Mutating a minibinder against ribosomal protein uL6

The target is large ribosomal subunit protein uL6 from a DPANN-group archaeon, or possibly one domain of it: MRLEEIKKEIEIPEGVEVKIEDKTLTVKGPKGENQKTLLYPSLSTSVQDNKVALSIKNATKKDKTMIGTFQAHVRNLIKGIREGFIYKIKVCSGHFPMTLANEDNTLVINNFMGEKVPRKAKILSGVEVNIEGDIITLSSFDKEKVGQSAANIELATRRAGFDKRVFQDGCYIIEKAGKEIK

The starting binder is a 74-residue miniprotein: QNLIYYYAQYLGFKPSVGLDEKGNLKLDITEQEYKIIVDKVNDIMPELEPEDREILKEDLEEFEKQAEEYLKSQ

The site centers on a helical stretch of the target, from K61 to N76, where nonpolar surface around M66, T69 and A72 lies between the lysines K61, K62 and K64 and the ring of H73. On one side are target residues K36 to P41, and on another is the region around K143 and E144. At the start, the binder's first helix meets K36 to P41, M66 and H73, its second runs past A72 toward E144, and its third faces the lysines.

All structures and binding effects here are predictions, as none of these binders has been made or assayed. Each mutant is built on, and compared with, the best design up to that point, called the working design.

1. Q: What does P15K, in the loop after the binder's first helix, do to the starting design? A: It is predicted to be strongly deleterious. P15 has no lasting contact with the target, and with lysine there the binder can no longer be placed with confidence. The contacts do not explain this. Proline restricts the backbone, so the loop's shape may matter in this sequence, but that is only an inference. The starting design remains the working design.

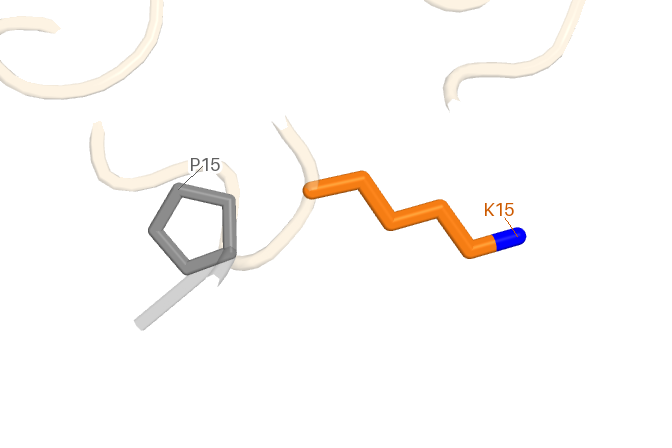
P15K is shown with no target residue near enough to draw; close-ups color the old side chain gray, the new one orange and target residues blue. Dashes in these pictures mark polar contacts in a single prediction; the text goes by what most predictions agree on, which may be fewer bonds.

2. Q: How does L48A fare, in the loop between the binder's second and third helices? A: It ranks far worse. Binder L48 rests against target T69, whereas the short alanine makes no consistent contact. Nearby, binder I44 loses target A72, and binder E47 loses its hydrogen bond to target N76, although binder L56 gains a contact with target T65. The leucine's bulk probably helps seat this whole corner of the binder. L48 stays.

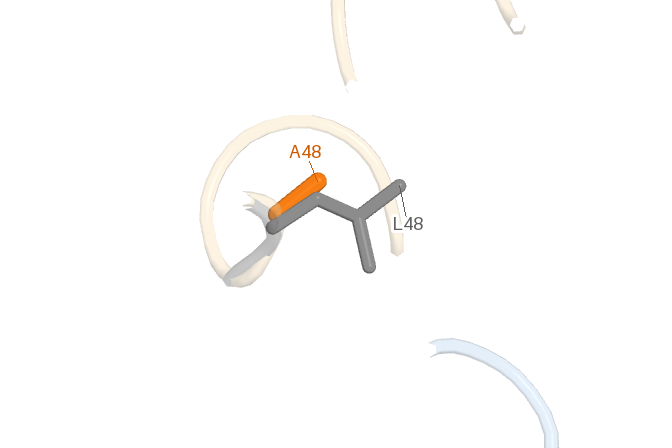
L48A is shown with the old binder overlaid on the new pose and no target residue within drawing range.

3. Q: What follows from D52Y, in the binder's third helix? A: Predicted binding is weaker. Binder D52 forms a salt bridge with target K64 and both touches and hydrogen-bonds to target T65. Tyrosine still lies against these residues but makes neither polar interaction, and the bridge from binder E49 to K64 also disappears. A small acid seems to suit this lysine and threonine better than a large, uncharged ring. D52 is retained.

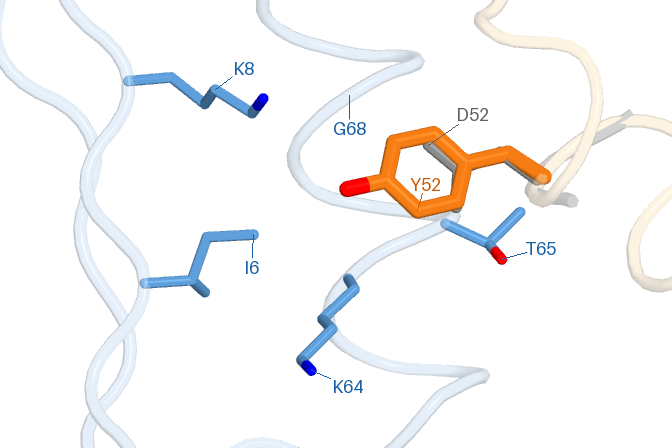
D52Y is shown among target I6, K8, K64, T65 and G68, with the old binder overlaid on the new pose.

4. Q: What comes of reversing a charge in the binder's second helix with D43R? A: The mutation is predicted to be neutral. Binder D43 sits near target E144, a pairing of like charges. Arginine removes that pairing but finds no stable partner of its own. Any repulsion is probably mild, as it often is where water can screen the charges. The working design is unchanged.

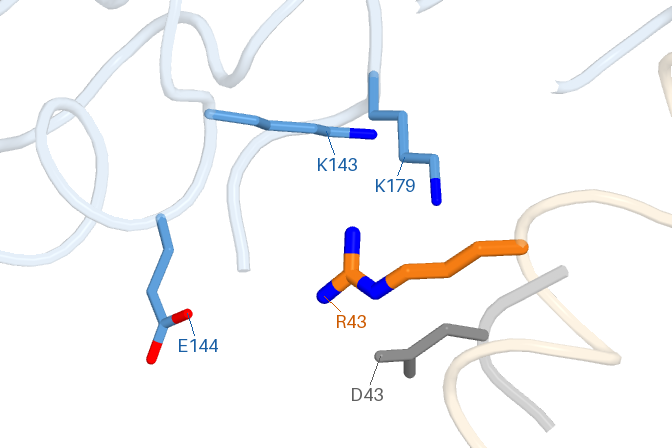
D43R is shown with target K143, E144 and K179.

5. Q: And D43Y, which puts an aromatic ring at the same position? A: This mutant ranks about level with the working design. In place of an acid near target E144, it has a tyrosine that lies along target K143 and hydrogen-bonds to it. With an acid, a base and an aromatic all faring alike, position 43 appears to contribute little, and a new contact need not mean a better design. D43 stays.

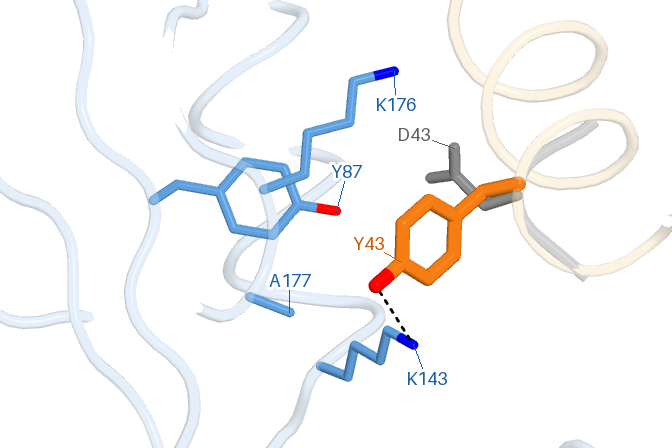
D43Y is shown with target Y87, K143, K176 and A177, the old binder overlaid on the new pose.

6. Q: What is the effect of I44P, one residue further along the second helix? A: It is heavily disfavored by the calculation. Binder I44 covers target A72 and H73, while the proline mutant yields no reliable binding arrangement. Proline has less nonpolar reach and lacks the backbone NH that a helix uses for hydrogen bonding. Lost contact and a distorted helix are both plausible causes, and this mutant cannot separate them. I44 is kept.

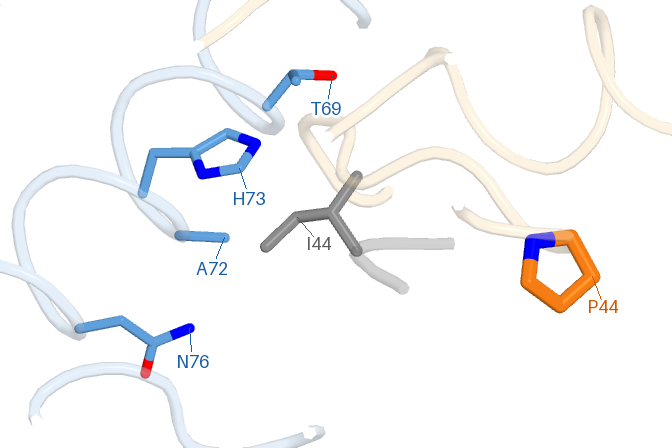
I44P is shown with target T69, A72, H73 and N76, the mutant overlaid on the earlier design's pose.

7. Q: How does Y7N, in the binder's first helix, change matters? A: The modelled interface improves greatly. Binder Y7 presses against target H73 and hydrogen-bonds to it, and the smaller asparagine keeps just the hydrogen bond. Around it, binder Y10 gains a hydrogen bond to the H73 backbone, binder K40 comes against H73, and binder D43 replaces E47 as the salt-bridge partner of target K143. Binder L48 leaves target T69, so that particular contact is evidently dispensable, and binder I55 leaves target K62. One reading is that the tyrosine crowds H73, and a compact polar group lets its neighbors settle around the histidine. The Y7N mutant becomes the working design.

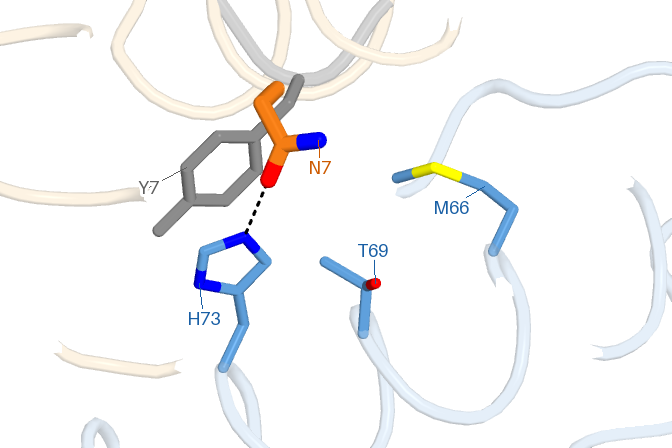
Y7N is shown with target M66, T69 and H73, the old binder overlaid on the new pose.

8. Q: What happens with I36V, in the binder's second helix? A: Predicted binding is essentially unchanged. Binder I36 only grazes target Q148, and valine, although one carbon smaller, sits more fully against it. Both side chains are branched and nonpolar, and either seems adequate here. The mutation is not carried forward.

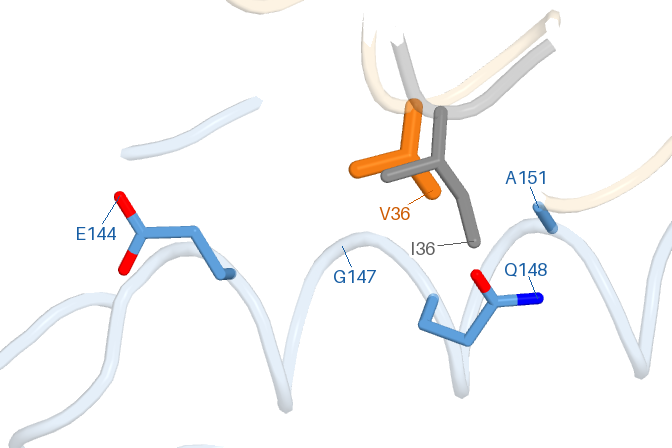
I36V is shown with target E144, G147, Q148 and A151.

9. Q: How does K14N, in the loop after the binder's first helix, compare? A: The calculation shows no real preference. Neither lysine nor asparagine keeps in touch with the target, so exchanging one polar side chain for another probably leaves the interface undisturbed. K14 remains.

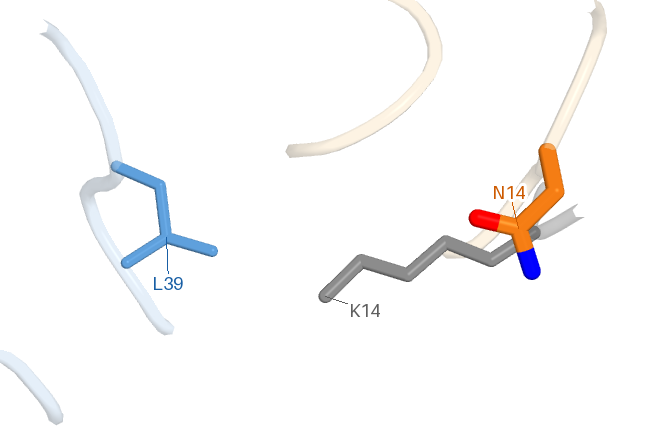
K14N is shown with target L39.

10. Q: What does E49L do, in the loop leading into the binder's third helix? A: It is predicted to be neutral. In the working design, binder E49 forms salt bridges with target K8 and K64. Leucine gives up both and merely brushes K64. Salt bridges to flexible surface lysines often yield little net energy, because the charges must shed water to pair, and that may apply here. E49 stays.

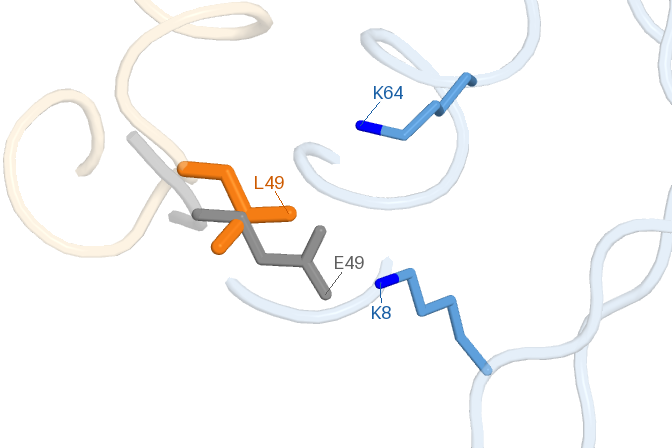
E49L is shown with target K8 and K64.

11. Q: What results from Y6F, which removes a hydroxyl from the binder's first helix? A: The mutant ranks about the same. Both rings nestle against target Y40, P41 and M66. This largely nonpolar patch seems to use the ring and have little need for the hydroxyl. The working design keeps Y6.

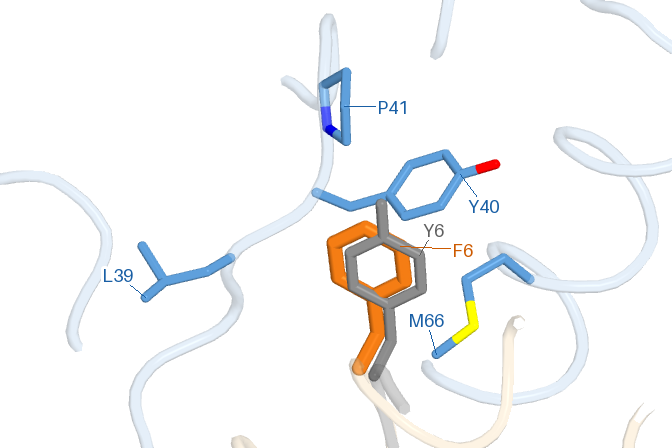
Y6F is shown with target L39, Y40, P41 and M66.

12. Q: How does E47A fare, at the end of the binder's second helix? A: The modelled interface neither improves nor deteriorates appreciably. Binder E47 now lies against target A72 and forms a salt bridge with target R75. Alanine loses the bridge and keeps only a faint touch on A72, which suggests that this charge pair adds little. E47 is left in place.

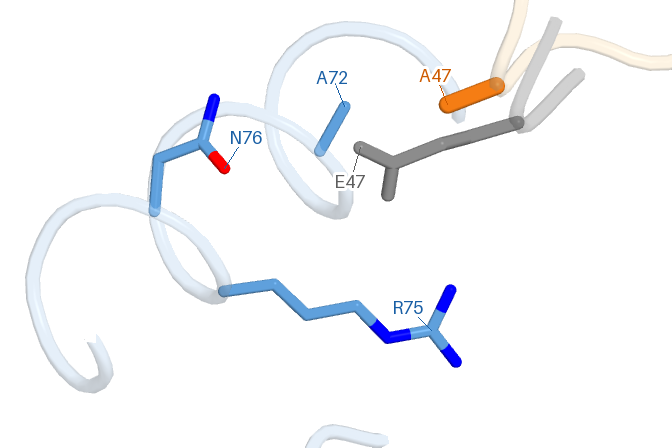
E47A is shown with target A72, R75 and N76.

13. Q: What about E49K, a charge reversal in the loop before the binder's third helix? A: Predicted binding is much weaker. Where the glutamate pairs with target K8 and K64, the lysine mutant has no dependable placement on the target. Since leucine is tolerated here, losing the salt bridges cannot readily account for the result. The likelier cause is repulsion from a positive charge placed beside the target's lysines. E49 is retained.

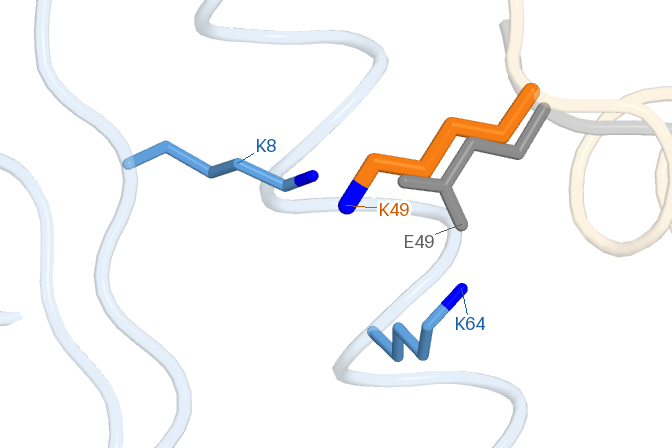
E49K is shown with target K8 and K64, the mutant overlaid on the earlier design's pose.

14. Q: What is the effect of K40F, in the binder's second helix? A: It is predicted to be beneficial. Binder K40 touches target H73 and forms a salt bridge with target E144, and phenylalanine gives up the bridge to lie against both residues. Elsewhere, binder Q9 meets target L39, binder Y10 meets E144, and binder Q32 hydrogen-bonds to target N152. The hydrogen bond from Y10 to the H73 backbone is lost, as is the bridge from binder D43 to target K143. A flat, rigid ring probably fills the space between the histidine and the glutamate's carbon chain better than a flexible lysine. K40F joins Y7N in the working design.

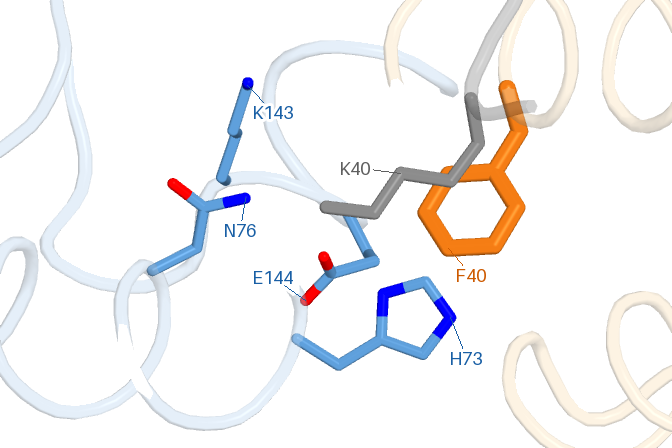
K40F is shown with target H73, N76, K143 and E144.

15. Q: What does P15K do in a binder that carries Y7N and K40F? A: This time it is favored by the calculation. Neither proline nor lysine holds a contact with the target. Elsewhere, binder Q1 gains a backbone hydrogen bond to target K62, and binder Q9 loses target L39, but these shifts offer no clear explanation. The effect is presumably indirect. Because the same mutation ranks far worse in the starting design, its value depends on the surrounding sequence. P15K is carried forward.

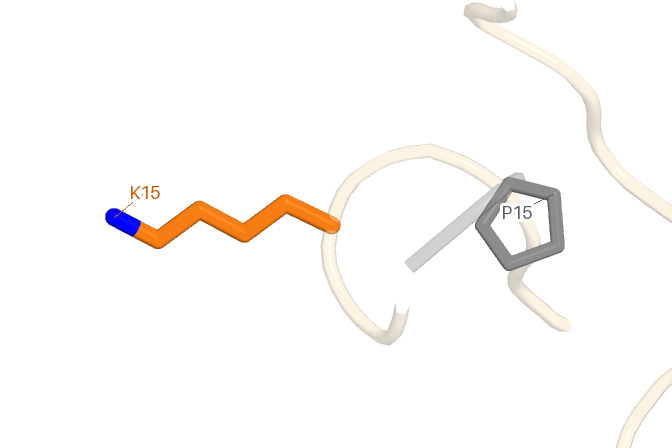
P15K is shown with the old binder overlaid on the new pose and no target residue close enough to appear.

The best design overall carries Y7N, P15K and K40F, ranks far better than the start, and has a confidently predicted interface: QNLIYYNAQYLGFKKSVGLDEKGNLKLDITEQEYKIIVDFVNDIMPELEPEDREILKEDLEEFEKQAEEYLKSQ

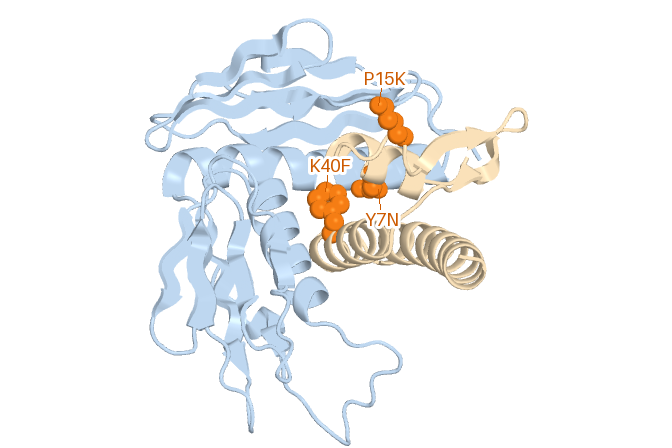
The whole final complex is shown with the target pale blue, the binder pale orange and the side chains that differ from the start as orange spheres.

What does this target want from a binder? Around target H73, the predictions favor a small hydrogen-bonding side chain at binder position 7, an aromatic ring at 40 and the nonpolar I44, which also covers target T69 and A72. They favor leucine over alanine at 48, and accept either tyrosine or phenylalanine at 6, against target Y40, P41 and M66. Binder L3, Y10 and I55 add further contact, and E31, Q32 and K35 reach target L155, though none of these is probed by mutation.

Facing target K64 and T65, the predictions favor aspartate at binder position 52, while 49 can be glutamate or leucine. Positions 14, 36, 43 and 47 tolerate the substitutions tried, and lysine at 15 is favored only in the background containing Y7N and K40F. The choices to avoid, by these calculations, are a bulky tyrosine at 7 or 52, proline at 44, alanine at 48, and a positive charge at 49 beside target K8 and K64.